# Reshaping a Helical Binder for a DUF4431 Domain

The target is a DUF4431 domain-containing protein from the bacterium *Gallibacterium*. All structures and binding effects below are computed, not measured, and they could be wrong.

Target sequence: MKKILFTILGISLLGLTYSAQAAKPYVYDVDKITLKGIIKIENDYAYMYLDKSIDVVPQAGDDLYKPAKNVKRMQVVNVNRKPGEKTPTGCQIVKGSLFGAHTAHHKTPVLVWAESFEKCK

Starting binder, 92 residues: SRRLLRRLRRLVRRGDFSRRRTLERLFRLIERILREIKGSVKSERARRAYLRIQHILRELKRHAKENGDRIPKASVERDFRVVERQYKAVVG

Predicted starting complex, target first:
Amino acid sequence: MKKILFTILGISLLGLTYSAQAAKPYVYDVDKITLKGIIKIENDYAYMYLDKSIDVVPQAGDDLYKPAKNVKRMQVVNVNRKPGEKTPTGCQIVKGSLFGAHTAHHKTPVLVWAESFEKCK
Amino acid sequence: SRRLLRRLRRLVRRGDFSRRRTLERLFRLIERILREIKGSVKSERARRAYLRIQHILRELKRHAKENGDRIPKASVERDFRVVERQYKAVVG
Repeated sequence: MKKILFTILGISLLGLTYSAQAAKPYVYDVDKITLKGIIKIENDYAYMYLDKSIDVVPQAGDDLYKPAKNVKRMQVVNVNRKPGEKTPTGCQIVKGSLFGAHTAHHKTPVLVWAESFEKCK
Repeated sequence: SRRLLRRLRRLVRRGDFSRRRTLERLFRLIERILREIKGSVKSERARRAYLRIQHILRELKRHAKENGDRIPKASVERDFRVVERQYKAVVG
């Protein structure tokens, strides 16, 4: 009976540990991201409205970008955009990375460096 | 050798980006840096960093064109800090 109880407790601890790690912050520049949201064009810029908000932190020792919490809205930079190509709108799954505003054309504190777009099913 | 990056840093520190010739020199140096480090792109992170520098170059050119061939020095300095970070990610 004591061995069975200890085994059950061990499994429960692993399950709790797994569940507790469901939402970690993303790291600017470093992390590859896959994010789902609605893309809208507003005043000639593309913005992604995330289904679930995210937190974003800089690399350790990095003073270039500031931490951001509860990020819901991000400007989209379409990395592979060809001349005349439009950024996809509507529900999209975006793969890429995250970076912080530093030019006059960066309209949100956090931006998505979008390498690919896939329509939501 | 980081000779071109050091030359770019000096230009950014000392340059007057309200002058067209200074902007042209800025663009040429970044283009030369991109050519120099392209062979060092050996990972996905390095590839993203390389493409980020290309984006910054395009944004600097766009800014100059939209702003009468002028870029505020503070904007060039901020963009250079990002170029420097991404350069290190490409070359190690």

The target's site combines strand residues (Y45, V77, S97, F99, W113, E115) with loops. The loops supply acids (D29, D31, D62, D63), a small greasy spot at L64, and a run of histidines (H102, H105, H106). The binder meets it with helices 3 and 4. On helix 3, R47 pairs with target E115, R52 with D29, and E59 and R62 lie by H105. On helix 4, R81 and R85 pair with D63 and D62.

Each variant is compared with the parent, the best design so far. A substitution joins the parent only if its variant is predicted to bind better.

## 1. I56T + R85H

Binder I56, on helix 3, rests against target H102. Binder R85, on helix 4, forms a salt bridge with D62 and also touches L64.

Here I56T + R85H raises predicted binding by a large margin, and both substitutions enter the parent. T56 still touches H102. H85 gives up the salt bridge, hydrogen-bonds to D29 and stays against L64. These contacts alone don't explain so large a gain, and the two changes are not separated.

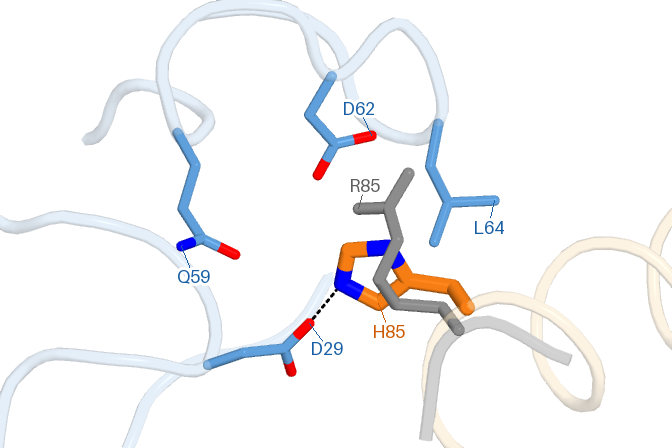
Close-up of R85H near target residues D29, Q59, D62 and L64, with the old side chain gray, the new one orange and the target blue. Dashes in these pictures mark polar contacts in a single prediction; only those that persist from model to model count as bonds in the text.

## 2. L51A + H85R

Binder L51 sits on helix 3 with light contact to V79 and W113. H85 has the D29 hydrogen bond and the L64 contact just described.

The consequence for predicted complex formation is no clear difference, so the parent stays. A51 keeps only a slight touch on W113. R85 regains its salt bridge with D62 and adds a hydrogen bond to Q59, but binder R47 loses its salt bridge with E115. Gains and losses may offset each other.

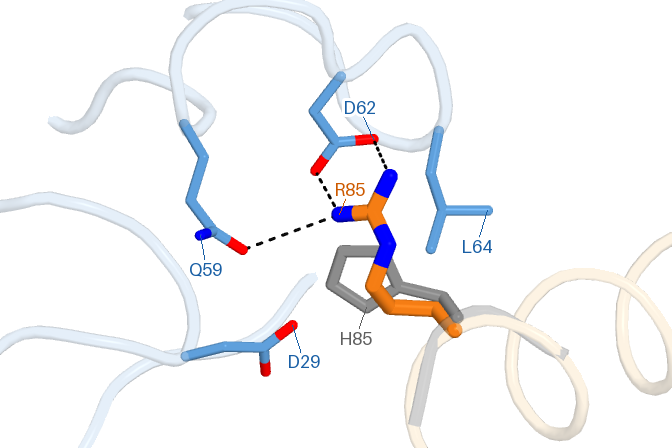
Close-up of H85R near target residues D29, Q59, D62 and L64.

## 3. E59D + Q86K

Binder E59 hydrogen-bonds to T103 and lies against T103 and H105. Binder Q86, on helix 4, hydrogen-bonds to D29.

Relative to the parent, predicted binding improves, and both substitutions are carried forward. The shorter acid D59 keeps its neighbors and adds a hydrogen bond to H106. K86 forms a salt bridge with D29, a natural match of opposite charges. Either change, or both, could be responsible.

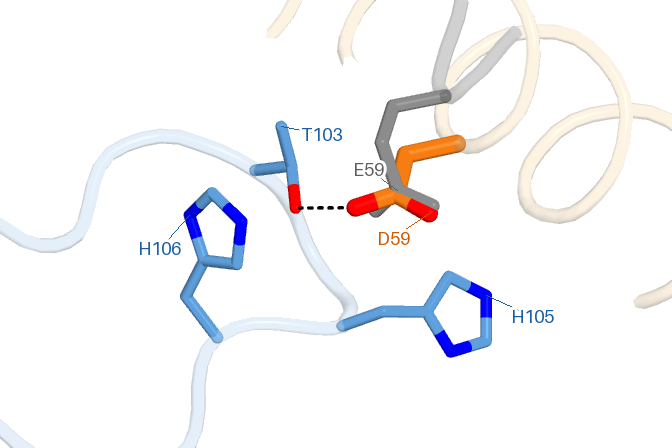
Close-up of E59D near target residues T103, H105 and H106.

## 4. H55Y + D59Q

Binder H55 touches V77 and W113 and hydrogen-bonds to H106. D59 hydrogen-bonds to T103 and H106 and lies against H105.

Here H55Y + D59Q lowers predicted binding, and the parent stays. Y55 keeps all of H55's contacts. Q59 retains only its touch on T103, so the lost contacts with the two histidines are the likelier cost.

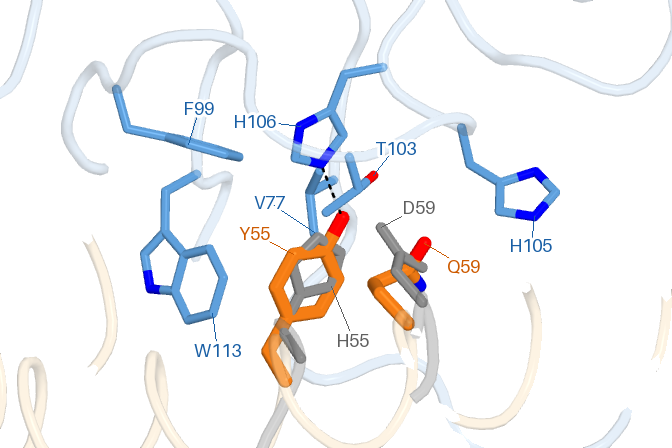
Close-up of H55Y and D59Q near target residues V77, F99, T103, H105, H106 and W113.

## 5. R48F + D59Q

Binder R48 is positively charged and lies lightly among D29, K32, S97, W113 and E115. D59 holds T103, H105 and H106 as before.

The consequence for predicted complex formation is a large loss; the parent is unchanged. F48 presses on D29, S97 and W113, while Q59 keeps a hydrogen bond to T103 but loses both histidines. A likely reason is that phenylalanine offers no charge to the nearby acids, though Q59 may add to the loss.

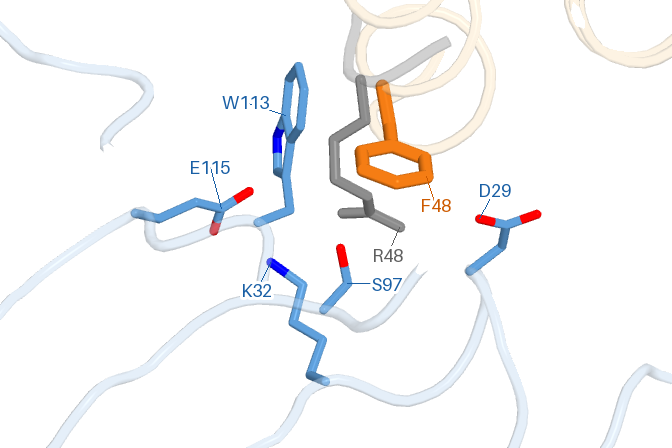
Close-up of R48F near target residues D29, K32, S97, W113 and E115.

## 6. L51R + R52M + R62L

L51 touches W113. R52 forms a salt bridge with D29 and lies on F99 and W113. R62, further along helix 3, hydrogen-bonds to H105 and rests on it.

Relative to the parent, predicted binding persists with no clear change, so none of the three is kept. R51 hydrogen-bonds to the backbone of V79 and to N80. M52 loses the salt bridge but stays on F99 and W113, and L62 keeps only its contact with H105. New polar contacts may be paying for lost ones.

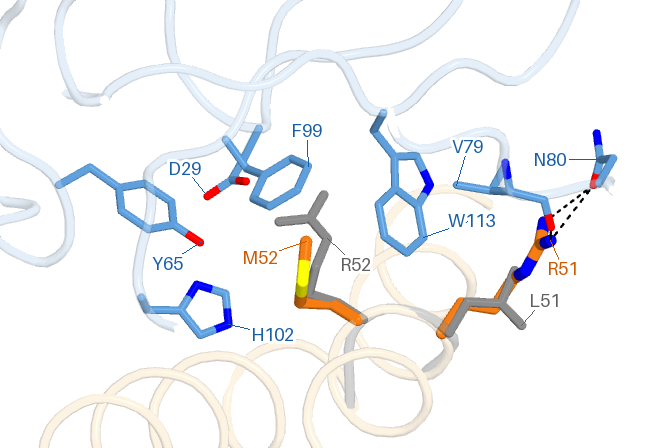
Close-up of L51R and R52M near target residues D29, Y65, V79, N80, F99, H102 and W113.

## 7. R48F + D79L

R48 sits in its acidic surroundings. Binder D79, on helix 4, hydrogen-bonds to H102 and touches T103.

Here R48F + D79L lowers predicted binding sharply, and the parent stays. F48 now lies against E115, and L79 has only slight contact with H102. As in variant 5, an uncharged ring replaces a positive charge beside acids, which may be the larger fault. The loss of D79's hydrogen bond could also contribute.

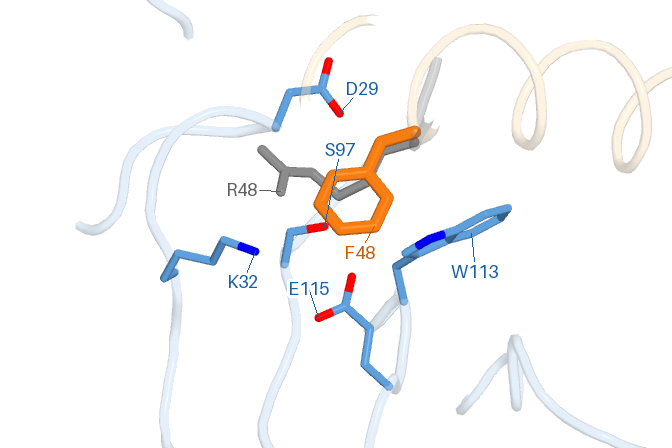
Close-up of R48F, in this second pairing, near target residues D29, K32, S97, W113 and E115.

## 8. L51F + R52Y

L51 touches W113; R52 pairs with D29 and covers F99 and W113.

The consequence for predicted complex formation is a loss, and the parent stands. F51 has little contact with W113. Y52 hydrogen-bonds to Y65 and H102 and still covers F99 and W113, but leaves D29 unpaired. That lost pair is not a sufficient explanation, since M52 gave it up in variant 6 without a clear penalty. Two bulky rings side by side may fit poorly.

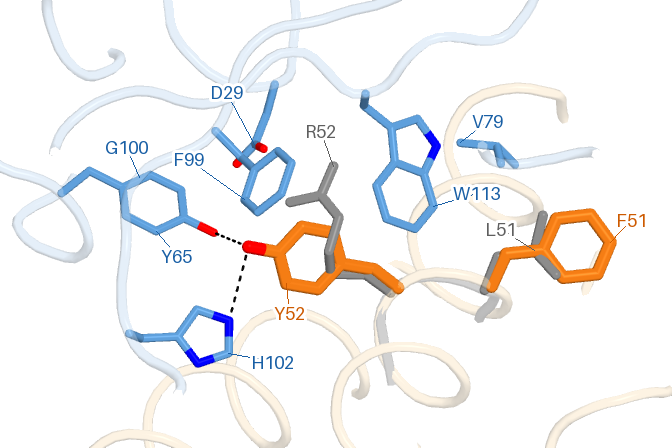
Close-up of L51F and R52Y near target residues D29, Y65, V79, F99, G100, H102 and W113.

## 9. R62S + V82L

R62 hydrogen-bonds to H105 and rests on it. Binder V82, on helix 4, fits against L64 and H102.

Relative to the parent, predicted binding deteriorates, so neither substitution is kept. S62 retains both kinds of contact with H105. L82 is larger yet touches only H102, so the lost greasy contact with L64 may matter.

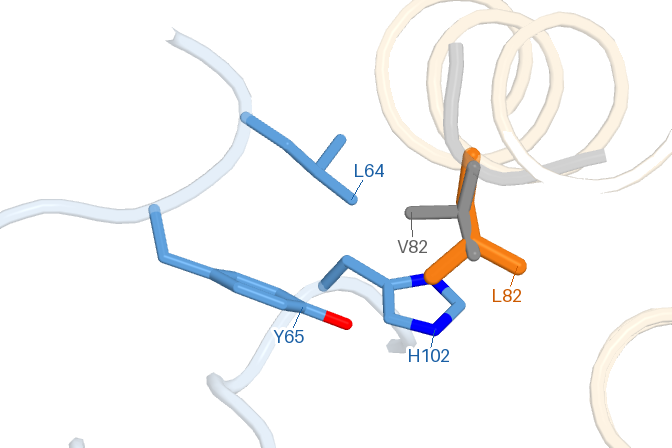
Close-up of V82L near target residues L64, Y65 and H102.

## 10. R81E + H85F

Binder R81 forms a salt bridge with D63 and hydrogen-bonds to its backbone. H85 hydrogen-bonds to D62 and touches D62 and L64.

Here R81E + H85F lowers predicted binding, and the parent stays. E81 keeps only a faint contact with L64, and F85 keeps L64 but not D62. Putting a negative side chain near D62 and D63 probably causes repulsion, though F85's lost hydrogen bond could share the blame.

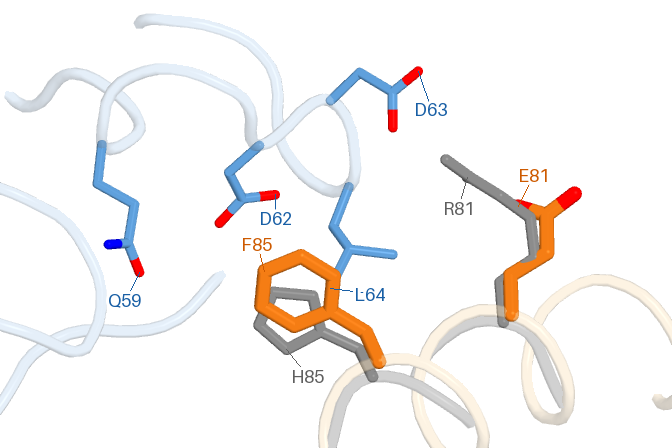
Close-up of R81E and H85F near target residues Q59, D62, D63 and L64.

## 11. L51W + D59I

L51 touches W113, and D59 hydrogen-bonds to T103 and H106 while lying on H105.

The consequence for predicted complex formation is a large loss; the parent is unchanged. W51 reaches both V79 and W113. I59 still touches T103 and H105, but its hydrocarbon side chain cannot hydrogen-bond, which probably hurts in this polar corner. W51's bulk may also play a part.

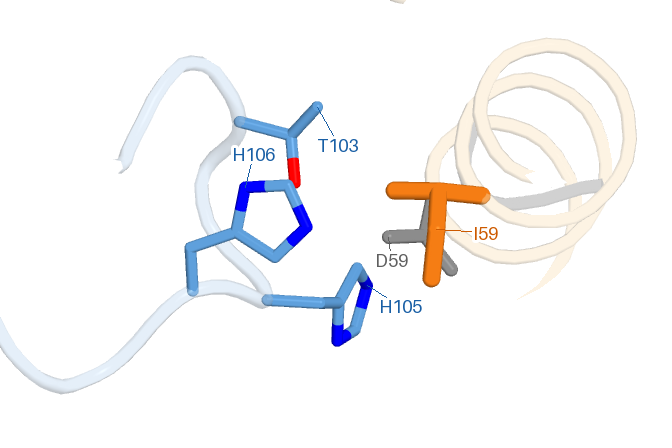
Close-up of D59I near target residues T103, H105 and H106.

## 12. R78L + R81Q

Binder R78, on helix 4, lies lightly near H102. R81 holds D63 through its salt bridge and backbone hydrogen bond.

Relative to the parent, predicted binding deteriorates, and neither substitution is kept. L78 makes firmer contact with H102, but Q81 loses D63 altogether. Like E81, Q81 lacks the positive charge that suits this acid, a plausible reason for the loss.

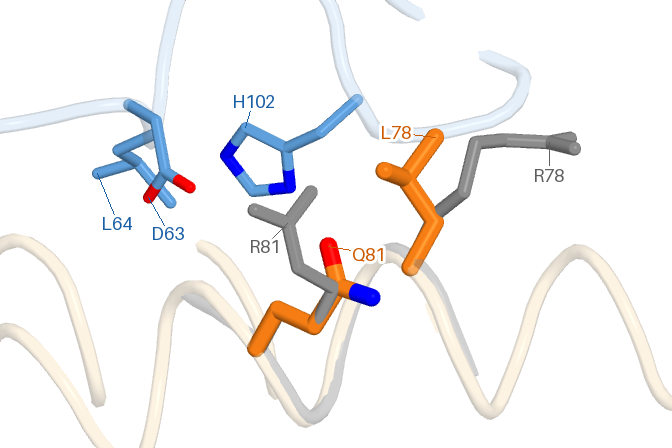
Close-up of R78L and R81Q near target residues D63, L64 and H102.

## 13. H63S + V82W

Binder H63, on helix 3, touches A104. V82 nestles against L64 and H102.

Here H63S + V82W lowers predicted binding by a large margin, and the parent stays. S63 gains hydrogen bonds to H105, from its backbone as well as its side chain, but leaves A104. W82 touches L64, H102 and also Y65. The contacts don't explain the drop; tryptophan may simply be too large here.

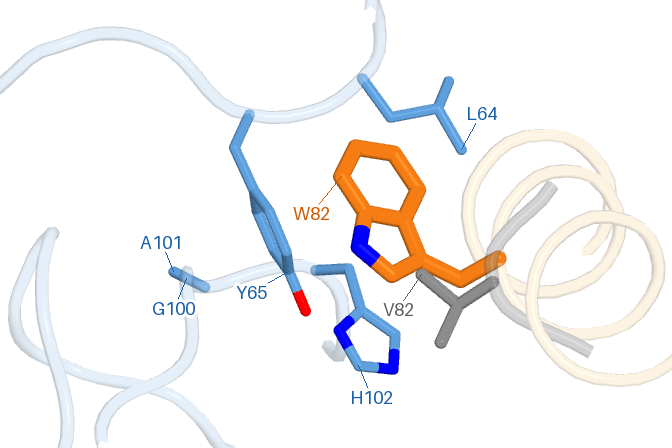
Close-up of V82W near target residues L64, Y65, G100, A101 and H102.

## 14. L51R + R52M + D79A

L51 touches W113, R52 pairs with D29 over F99 and W113, and D79 hydrogen-bonds to H102. The first two substitutions repeat variant 6, now without R62L and with D79A.

The consequence for predicted complex formation is a gain, and all three enter the parent. R51 again hydrogen-bonds to N80 and the backbone of V79, M52 stays on F99 and W113, and A79 nearly leaves H102. Binder R48 gains a salt bridge with D31 and a hydrogen bond to S97, which may help. No single substitution can be credited.

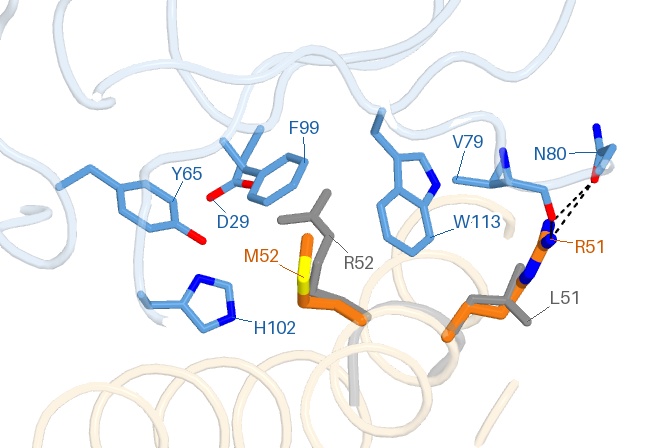
Close-up of L51R and R52M, in this second grouping, near target residues D29, Y65, V79, N80, F99, H102 and W113.

## 15. R51T + T56N + V82N

R51 holds V79 and N80 and touches W113. T56 hydrogen-bonds to H102, and V82 lies on L64 and H102.

Relative to the parent, predicted binding deteriorates, so the parent stays. T51 keeps only W113, and N56 has slight contact with H102 and T103. N82 hydrogen-bonds to Y65 and H102 but loses L64. R48 also loses its salt bridge with D31. The lost contacts probably outweigh N82's new ones.

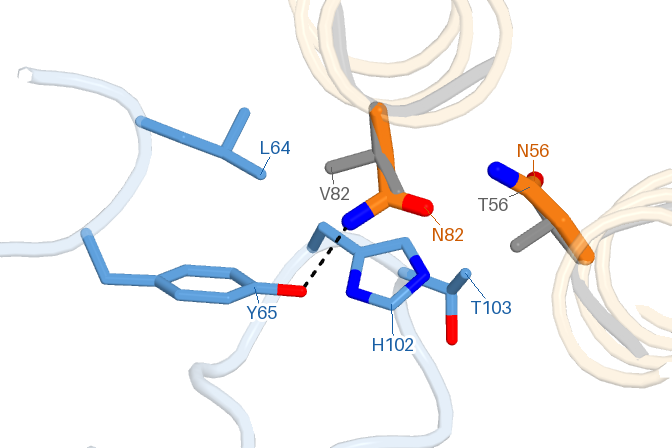
Close-up of T56N and V82N near target residues L64, Y65, H102 and T103.

## 16. M52R + T56G + H85R

M52 covers F99 and W113, T56 hydrogen-bonds to H102, and H85 hydrogen-bonds to D62 beside L64.

Here M52R + T56G + H85R lowers predicted binding sharply, and the parent is unchanged. R52 regains its salt bridge with D29, and R85 pairs with D62 and D63. G56 makes no lasting contact. Added charge pairs evidently don't rescue this variant; glycine, which lacks a side chain and tends to loosen helices, is a plausible culprit.

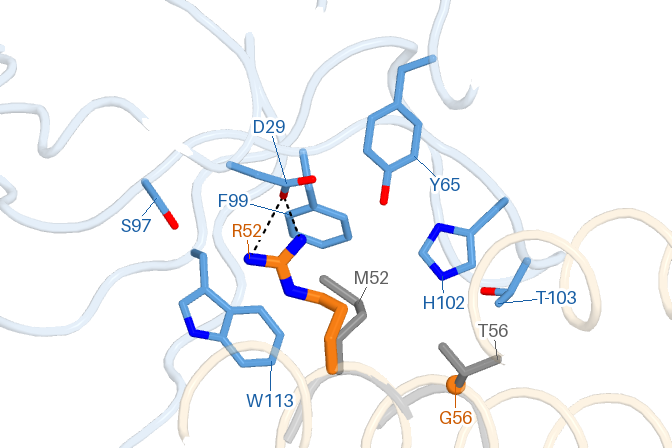
Close-up of M52R and T56G near target residues D29, Y65, S97, F99, H102, T103 and W113.

## 17. E44Q + R48K

Binder E44, early on helix 3, pairs with K32 but sits near the like-charged D31 and E115. R48 pairs with D31 and hydrogen-bonds to S97 and the backbone of D29.

The consequence for predicted complex formation is no clear difference, so the parent stays. Q44 has only slight contact with K32. K48 keeps the salt bridge and both hydrogen bonds, probably because it keeps the positive charge.

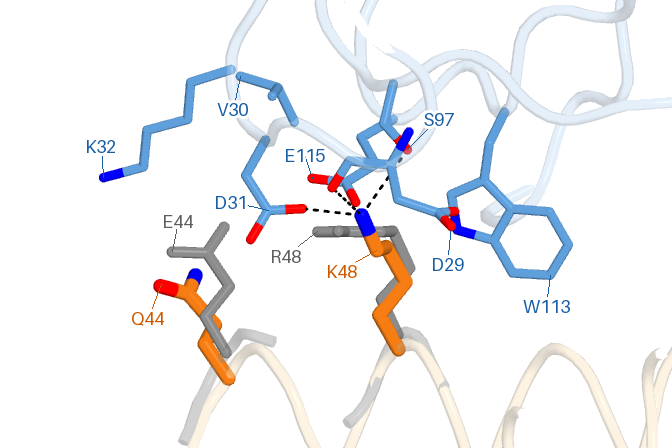
Close-up of E44Q and R48K near target residues D29, V30, D31, K32, S97, W113 and E115.

## 18. E44N + R45A

E44 has its mixed surroundings of K32, D31 and E115. Its neighbor R45 lies lightly near D31 and Q59.

Relative to the parent, predicted binding persists with no clear change, and neither substitution is kept. N44 and A45 each have only faint contact with D31. Losing E44's attraction to K32 along with its repulsion from the acids may roughly cancel.

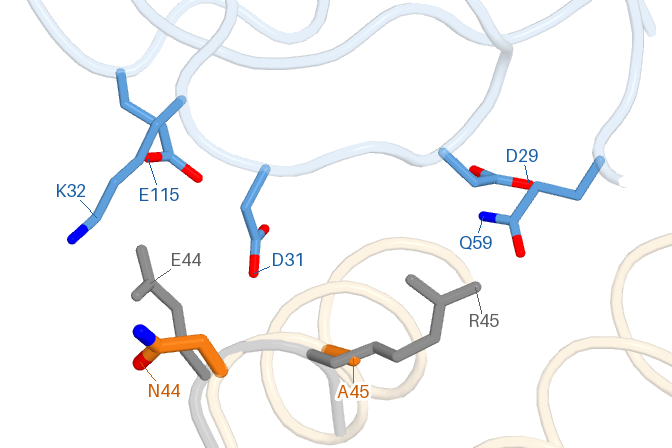
Close-up of E44N and R45A near target residues D29, D31, K32, Q59 and E115.

## 19. E44I + R62M

E44 is placed as before, and R62 rests on H105.

Here E44I + R62M keeps predicted binding about steady, so the parent stays. I44 lies faintly near D31, and M62 still rests on H105. Position 44 seems to contribute little overall, whether charged, polar or greasy.

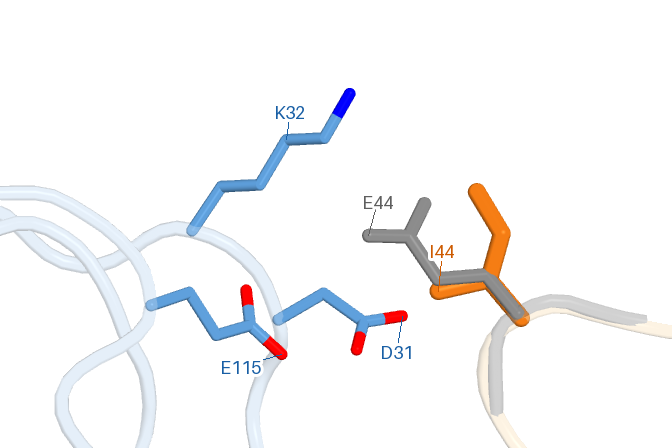
Close-up of E44I near target residues D31, K32 and E115.

## The best design

The parent from variant 14 remains the best. It carries I56T, R85H, E59D, Q86K, L51R, R52M and D79A, and its predicted binding is far stronger than the starting design's.

Final binder sequence: SRRLLRRLRRLVRRGDFSRRRTLERLFRLIERILREIKGSVKSERARRAYRMIQHTLRDLKRHAKENGDRIPKASVERAFRVVEHKYKAVVG

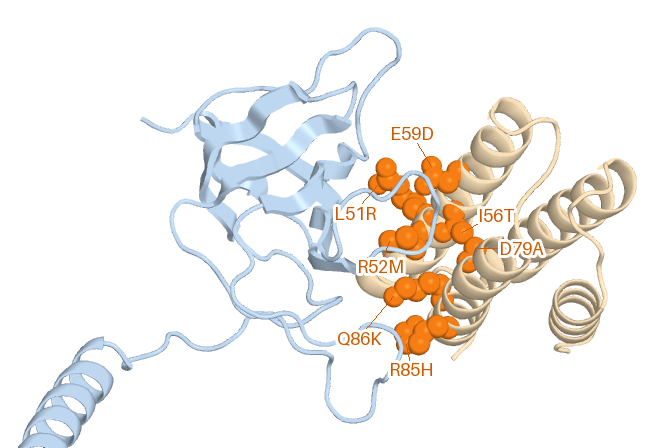
The whole final complex, with the target pale blue, the binder pale orange and the side chains that differ from the start shown as orange spheres.

## What this target wants from a binder

The predictions favor positive charge facing the target's acids. Position 48 wants arginine or lysine near D29 and D31; both phenylalanine variants fall sharply. Position 81 favors arginine beside D63, and K86 suits D29. More charge is not always better, though: H85 belongs to the best design, and restoring R85 never brings a gain.

Near the histidine loop, position 59 favors a short acid that can reach T103 and H106; glutamine and isoleucine appear only in losing variants. T56 suits H102, while asparagine and glycine there accompany losses. V82 fits between L64 and H102, where leucine, tryptophan and asparagine all accompany losses.

Over F99 and W113, M52 works alongside R51, which reaches V79 and N80. Avoid large aromatics at 51. Positions 44 and 62 look more forgiving, although serine at 62 appears in a losing pair. Most substitutions were tried together, so these preferences are leads to test one at a time.